Engineer: A lone histidine sits among the loops and helices of this site on a response regulator transcription factor from Gammaproteobacteria. Our binder is a nanobody, and numbering runs sequentially along each chain, without an antibody scheme.

The target is: MKPPLIYVLDDDDSVRIALDSYIRCLGFNVETFSSGRQLLASAHLVEVSCVISDVQMPAMNGFDVLAALQQMQPPVPVILLTAFFEDCLKRKALALGATAFLSKPFSSAEMLKALEAVL

The starting nanobody is: QVQLQESGGGLVQPGGSLRLSCAASGDTFSIKSVGWYRQSPGKQRELVATINTGGRTRHVYSVKGRFTISRENAKNAWYLQMNSLKPEDTGVYYCHAAFDGGAESWGQGTQVTVSS

This is the structural model for those sequences.
């Protein structure tokens, strides 16, 4: 019995480590990435069930990652995280196909709801 | 430790077909996925299609129904069948292998030109 694989993308080492531990505690396998390019070239992109990505990142931001993954067939579900939460950005992210758009920090209830919607 | 060699590129008319091949040598059992990337002039290299060891695939939308990635289990070879080619498919196509731990290998590329 194999837990679903979740990709975690954040350029901040401390946030990436914390998310890794949290998502594993929920019972998932996790791979972490510090750049969108590395994520898109990763060995298990075909198997990944969901990508949790920061929005504010240099070079390839979370909306760029969302666009790339939404162009895949089958599509890869994406949950975006942001330190600068605004309702208008949430509506934009959802209109672009994101599964969820959450603040950092997020409540456990919000993250669990988002993960259940994709798994 | 893994070397990749592409072949099959060339000049073709719009609507035509090509089949790209990628042969791997070295520690091929460690390969976890193979992908094809393309680079059009003035653009960055982009993923086109990828296949894992179990035969599962993903493609970008722009090649859906036209391109098929496959592998030949016995020969450490991967293919990209490209049908209904369009001028926007022009570019250098690269074979890419990904490994656990983030390592990767690239071929040198093969030119595909779709032009009348």
């Amino acid at each position: 019995m194999k837990p679903p694989l979740i990709y975690v993308l954040d350029d901040d080492d401390s946030v990436r480590i914390a998310l890794d531990s949290y998502i594993r505690c929920l019972g998932f396998n996790v791979e972490t990435f510090s750049s969108g390019r590395q994520l898109l070239a990763s060995a298990h992109l075909v198997e990944v069930s969901c990508v949790i990505s920061d929005v504010q990142m240099p070079a390839m931001n979370g909306f760029d990652v969302l666009a790339a993954l939404q162009q895949m067939q089958p599509p890869v579900p994406v949950i975006l995280l942001t330190a600068f939460f605004e309702d208008c950005l949430k509506r934009k992210a959802l209109a672009l196909g994101a599964t969820a758009f959450l603040s950092k920090p997020f409540s456990s209830a919000e993250m669990l709801k988002a993960l259940e919607a994709v798994l | 430790q893994v070397q990749l060699q592409e072949s099959g590129g060339g000049l073709v008319q719009p609507g035509g077909s090509l089949r790209l091949s990628c042969a791997a040598s070295g520690d091929t059992f460690s390969i976890k996925s193979v992908g094809w990337y393309r680079q059009s002039p003035g653009k960055q290299r982009e993923l086109v299609a990828t296949i894992n060891t179990g035969g599962r695939t993903r493609h970008v939308y722009s090649v859906k129904g036209r391109f098929t990635i496959s592998r030949e289990n016995a020969k450490n070879a991967w293919y990209l069948q490209m049908n209904s080619l369009k001028p926007e498919d022009t570019g250098v196509y690269y074979c890419h292998a990904a490994f656990d731990g983030g390592a990767e290998s690239w071929g040198q590329g093969t030119q595909v030109t779709v032009s009348s």

How do they meet?

Analyst: The structures are computer models, and every effect on binding is predicted from them, not measured. The nanobody's CDR3 reaches that histidine, H44, along with target residues R37, A41 and A43. CDR1 also meets A43, while CDR2 and the nearby framework cover the target's L45 to V48 and Q71 to V76 stretches.

Engineer: What does V to T at position 34 of the nanobody do?

Analyst: It is predicted to diminish binding. Neither side chain holds a steady target contact from this CDR1 position, so the effect is probably indirect. Binder R56 gains packing on target V46, but binder N52 stops packing on E47, and R58 loses its hydrogen bond to the target's V48 backbone.

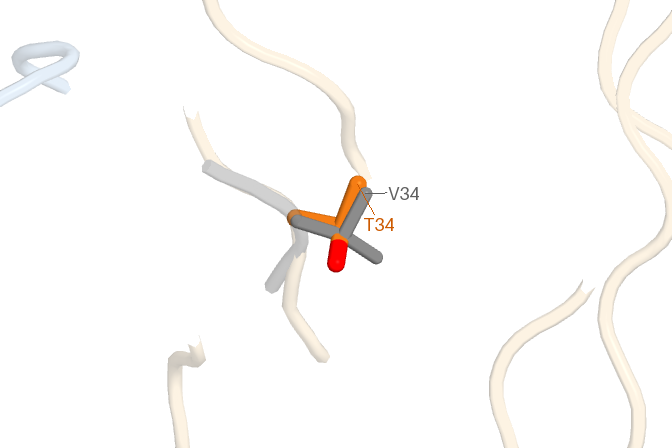
V to T at position 34, old side chain gray and new orange; target residues, blue in close-ups, are too distant to appear here. In every panel, a dashed line is a polar contact in that particular model; the discussion ignores those that don't recur across predictions.

Engineer: And F to Y at position 99?

Analyst: This variant is predicted to boost binding and becomes the current lead. Either CDR3 ring only grazes target A43, so the contacts don't explain the benefit of the added hydroxyl.

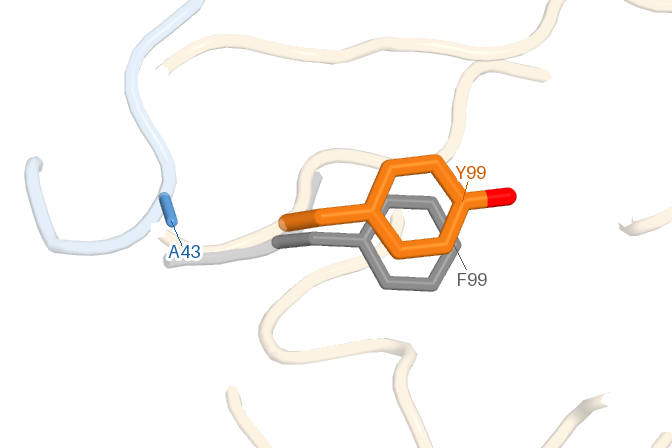
F to Y at position 99, with target A43.

Engineer: How about T to F at position 57?

Analyst: A boost in binding is predicted, so F57 joins Y99 in the current lead. Both residues make only glancing contact with target V46, Q73 and P74. The ring may help CDR2 hold its shape, though that is an inference.

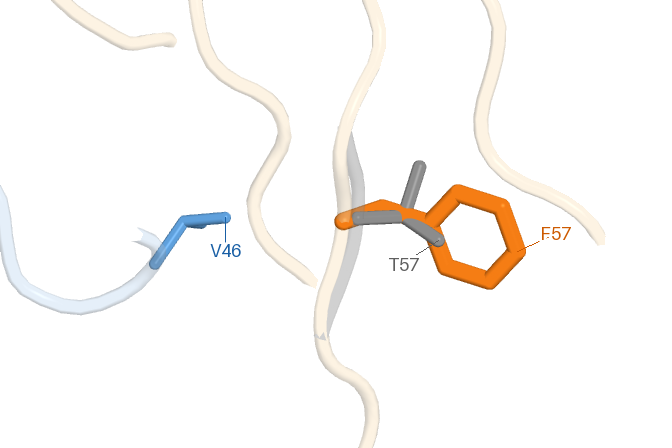
T to F at position 57, near target V46.

Engineer: What comes of S to L at position 33?

Analyst: It is predicted to diminish binding sharply. This CDR1 serine hydrogen-bonds to the target's A43 backbone. Leucine packs against A43 and V46 but has no hydroxyl to keep that bond. Binder N52's packing on E47 and R58's bond to the V46 backbone also disappear.

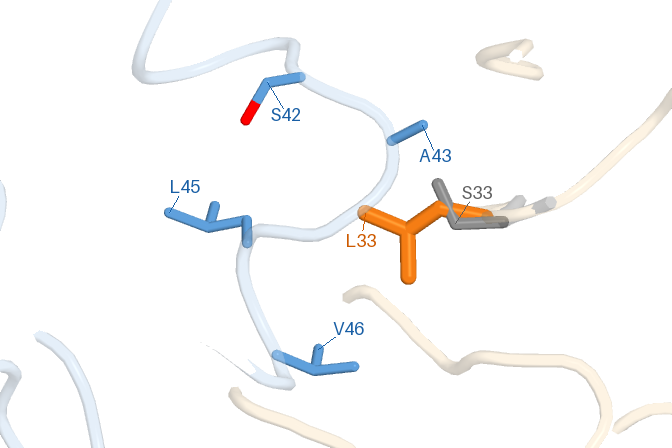
S to L at position 33, with target S42, A43, L45 and V46.

Engineer: Next door, what about K to Y at position 32?

Analyst: Predicted binding is greatly diminished. Lysine rests against target A43, while tyrosine keeps that contact and adds packing and hydrogen bonds with H44 and E47. Binder N52 loses its packing on E47. The richer contacts don't explain the result; losing the positive charge near acidic E47 may matter.

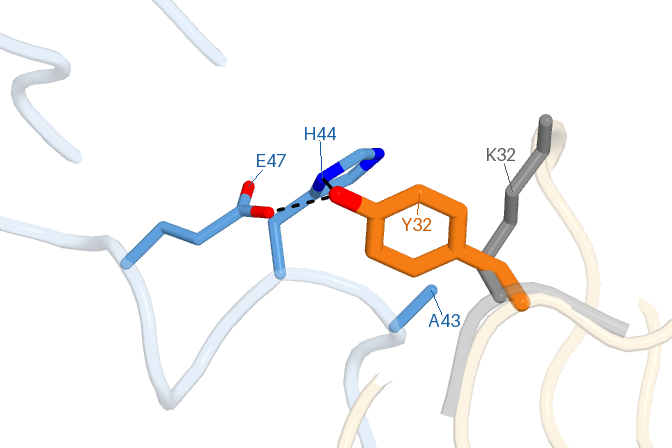
K to Y at position 32, with target A43, H44 and E47.

Engineer: And S to G at position 33?

Analyst: That is also predicted to diminish binding greatly. Glycine loses the hydrogen bond and scarcely reaches target A43. Since a smaller residue suffers as well as a larger one, the missing hydroxyl is a likelier common cause than crowding.

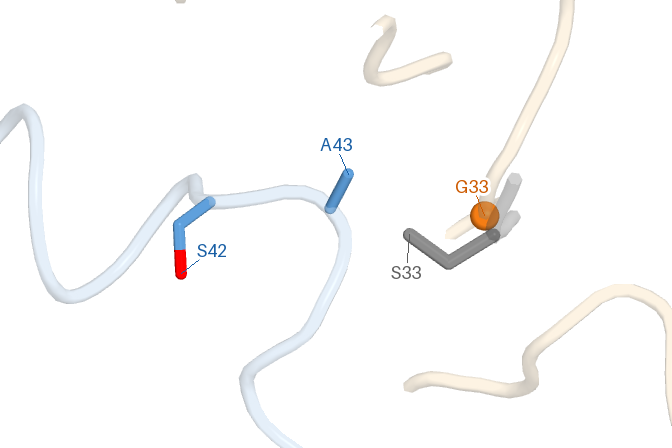
S to G at position 33, beside target S42 and A43.

Engineer: What does E to D at position 104 do?

Analyst: The edit is predicted to diminish binding. The CDR3 glutamate forms a salt bridge with target R37, whereas aspartate has no lasting target contact. The charge is the same, but a side chain one carbon shorter apparently cannot span the gap.

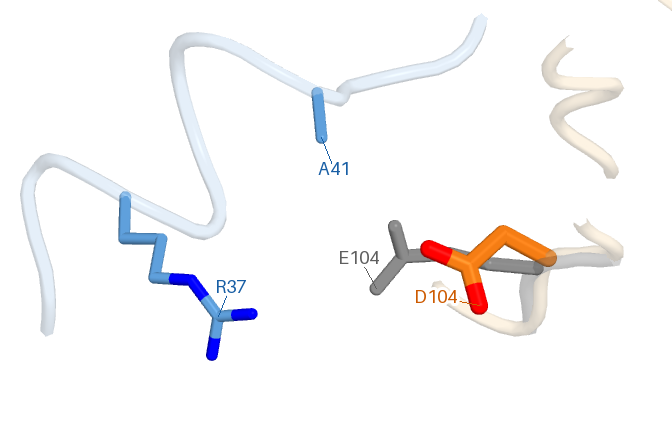
E to D at position 104, with target R37 and A41.

Engineer: How does T to F at position 50 fare?

Analyst: It is predicted to diminish binding substantially. In the current lead, this CDR2 threonine just brushes target V46. Phenylalanine presses against L45, V46 and M72, but binder L47 loses its packing on M72, and binder S33 and R58 lose their bonds to the A43 and L45 backbones. The ring seems to make room at its neighbors' expense.

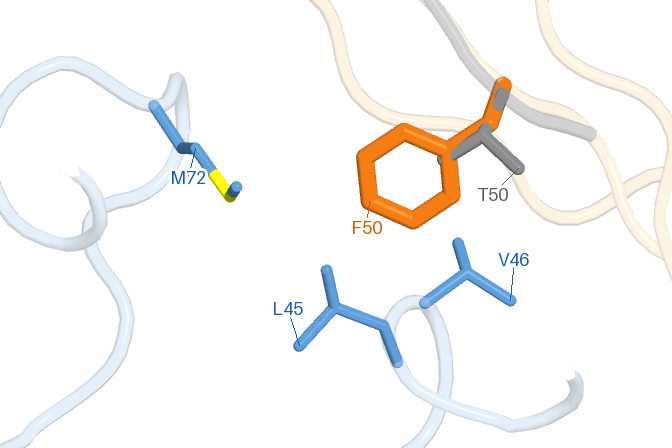
T to F at position 50, with target L45, V46 and M72.

Engineer: What about F to P at position 57?

Analyst: Binding is predicted to diminish steeply. Phenylalanine had only light target contacts, and the proline variant yields no reliable placement to compare. Proline restricts the backbone and removes its amide hydrogen, which could distort CDR2.

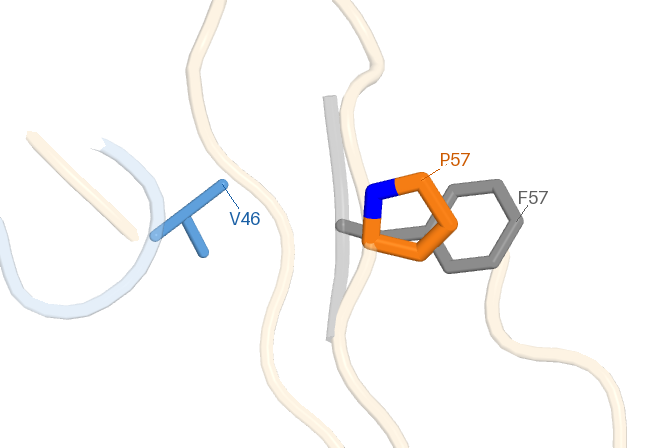
F to P at position 57, near target V46.

Engineer: And S to P at position 33?

Analyst: This too is predicted to diminish binding heavily. The bond to target A43 goes, proline lies against H44 and E47, and the nanobody shifts. Binder N52 and R56 find new bonds to the target backbone, but K32 leaves A43, L47 leaves M72, and R58 loses its bond to L45.

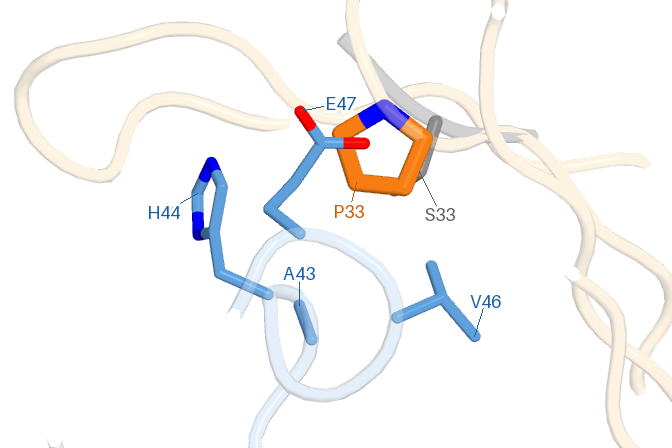
S to P at position 33, with the old binder laid onto the new pose beside target A43, H44, V46 and E47.

Engineer: In CDR3, what follows from D to G at position 100?

Analyst: The prediction is for greatly diminished binding. Aspartate hydrogen-bonds to target H44, although it sits near the similarly charged E31. Glycine gives up both interactions and merely skims A43, suggesting that the bond outweighs any repulsion.

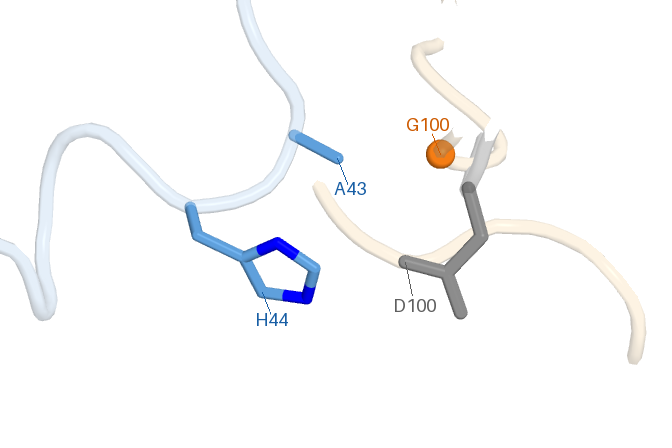
D to G at position 100, with target A43 and H44.

Engineer: And D to L at position 100?

Analyst: Leucine is likewise predicted to diminish binding sharply. It packs against target H44 but cannot hydrogen-bond through its side chain. Taken with glycine, this suggests that the histidine needs a polar partner, and that filling the space is not enough.

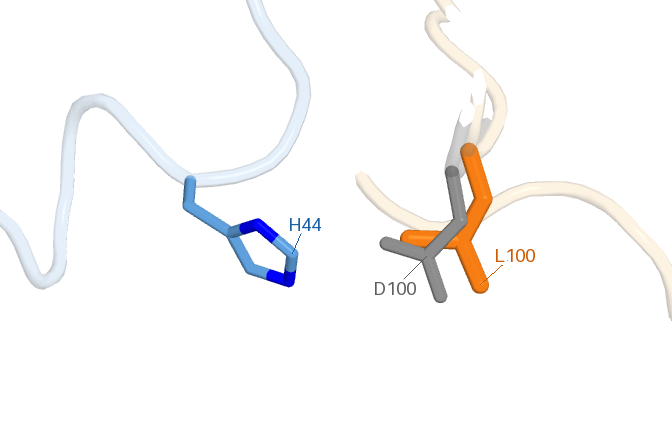
D to L at position 100, beside target H44.

Engineer: What happens with K to L at position 32?

Analyst: It is predicted to diminish binding by a wide margin. Leucine still rests on target A43, but binder D100 loses its bond to H44. Both replacements at position 32 remove a positive charge, so lysine may help balance the nearby acidic groups.

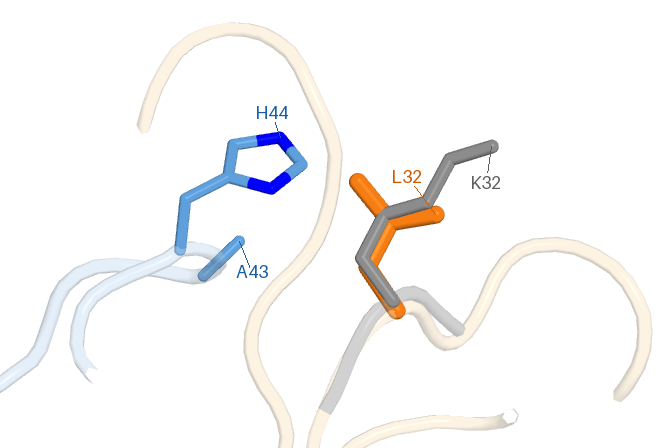
K to L at position 32, with target A43 and H44.

Engineer: How about S to M at position 33?

Analyst: Predicted binding diminishes greatly. Methionine spreads across target A43, H44, L45 and V46, yet lacks serine's hydrogen bond, like every other replacement here. As with leucine, binder N52 loses packing on E47 and R58 loses its bond to V46.

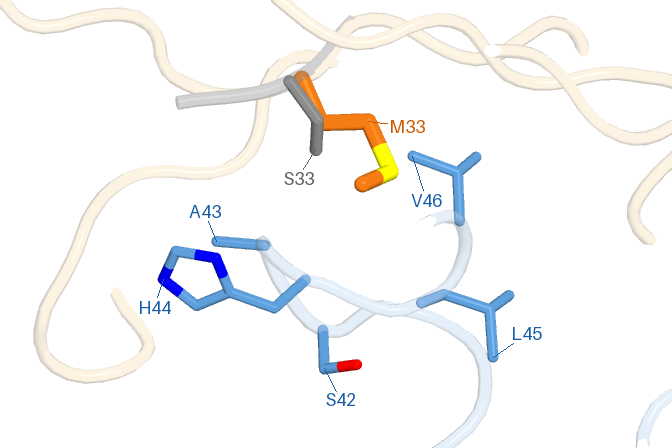
S to M at position 33, with target S42 through V46.

Engineer: What does R to W at position 56 do?

Analyst: This CDR2 edit is predicted to diminish binding. Arginine lies against target V46 in the current lead, and tryptophan hardly meets it. Binder D100 no longer sits close to target E31, but that evidently doesn't compensate. A flexible chain may fit here more easily than a rigid ring.

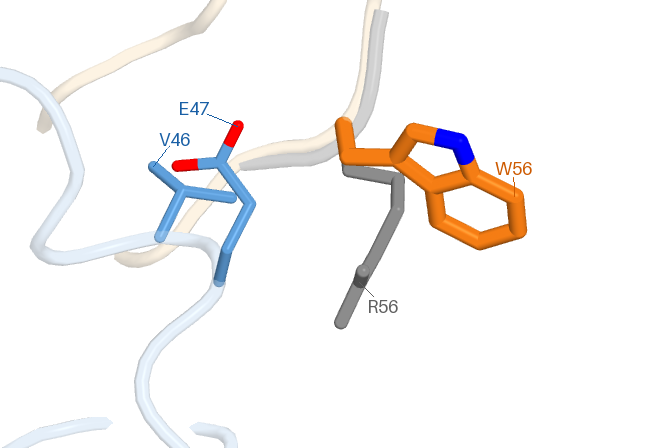
R to W at position 56, near target V46 and E47.

Engineer: And H to I at position 59?

Analyst: Isoleucine is predicted to boost binding, and it joins F57 and Y99 in the current lead. The backbone-to-backbone hydrogen bond from this CDR2 position to target Q73 persists, while histidine's packing on Q73 goes. No new contact explains the gain, though a beta-branched residue may favor the extended backbone shape that presents the bond.

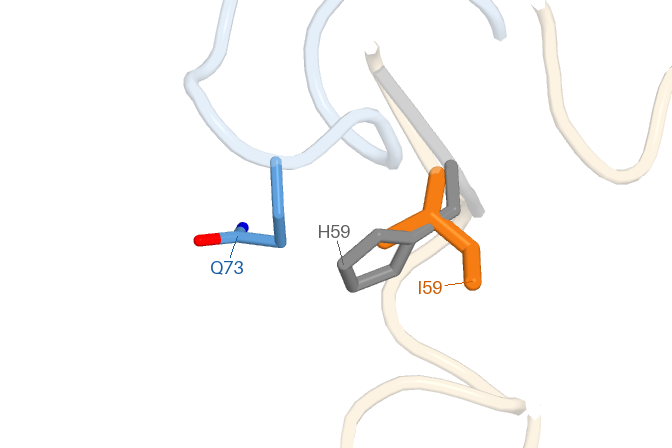
H to I at position 59, beside target Q73.

Engineer: What about F to Y at position 57?

Analyst: Binding is predicted to stay about the same, so the current lead keeps phenylalanine. Both rings lightly touch target V46, Q73 and P74, and the hydroxyl finds no target partner.

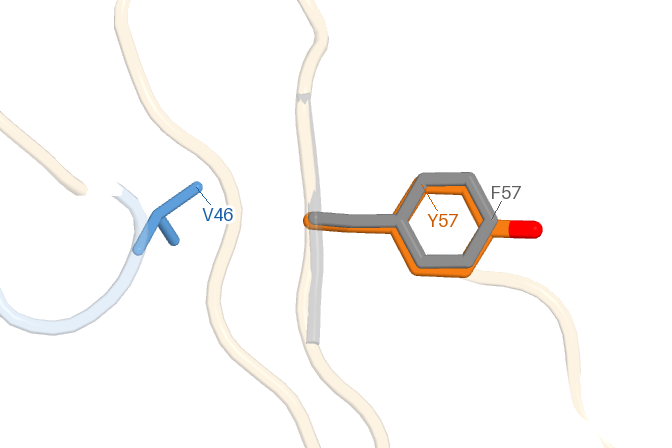
F to Y at position 57, near target V46.

Engineer: And R to F at position 58?

Analyst: That is predicted to diminish binding severely. This CDR2 arginine hydrogen-bonds to the target backbone at L45, V46, V48 and P74, and packs against V46 and V76. The variant has no trustworthy pose, so its contacts are unknown, but a phenyl ring cannot donate those bonds.

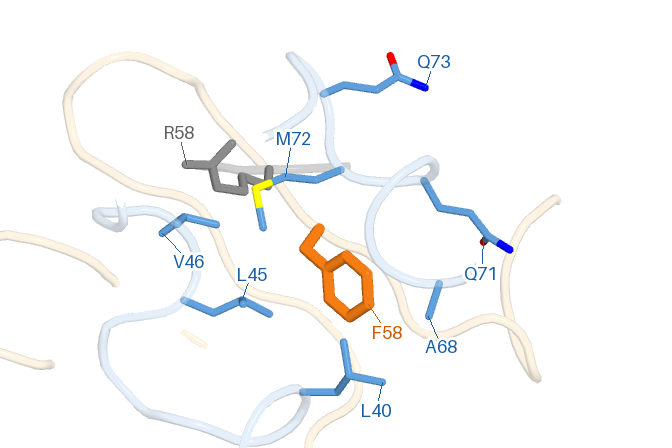
R to F at position 58, with target L40, L45, V46, A68, Q71, M72 and Q73.

Engineer: Which design comes out best overall?

Analyst: The one carrying F to Y at position 99, T to F at position 57 and H to I at position 59. Together they are predicted to boost binding greatly over the start, and the interface is modelled with confidence.

Its sequence is: QVQLQESGGGLVQPGGSLRLSCAASGDTFSIKSVGWYRQSPGKQRELVATINTGGRFRIVYSVKGRFTISRENAKNAWYLQMNSLKPEDTGVYYCHAAYDGGAESWGQGTQVTVSS

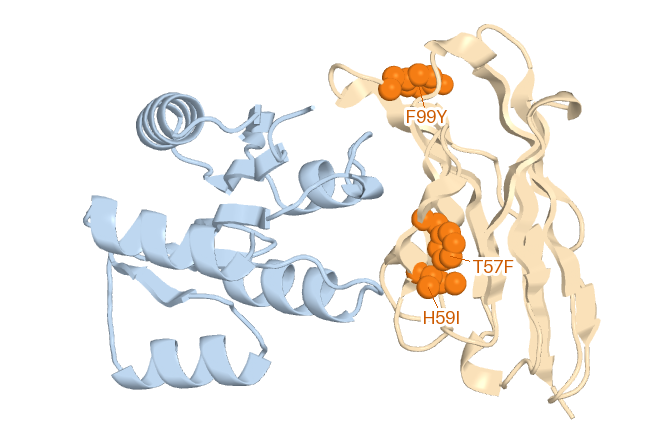
The whole final complex, target pale blue and binder pale orange, with side chains that differ from the start as orange spheres.

Engineer: So what does this target want from a binder?

Analyst: The predictions favor precise polar contacts, especially with the target's exposed backbone. Binder R58 ties together the stretches around V46 and P74, and the small hydroxyl side chain of S33 bonds to A43. Target H44 favors a hydrogen-bonding partner such as D100, and target R37 favors the reach of glutamate at position 104. Lysine is preferred at position 32, and arginine over tryptophan at 56.

The predicted gains come where side chains touch the target little: tyrosine at 99, an aromatic ring at 57, and isoleucine at 59, whose backbone bonds to Q73. The predictions argue against proline at 33 or 57, a bulky ring at 50, and trading hydrogen bonds for hydrophobic packing, even when the new side chain touches more of the target.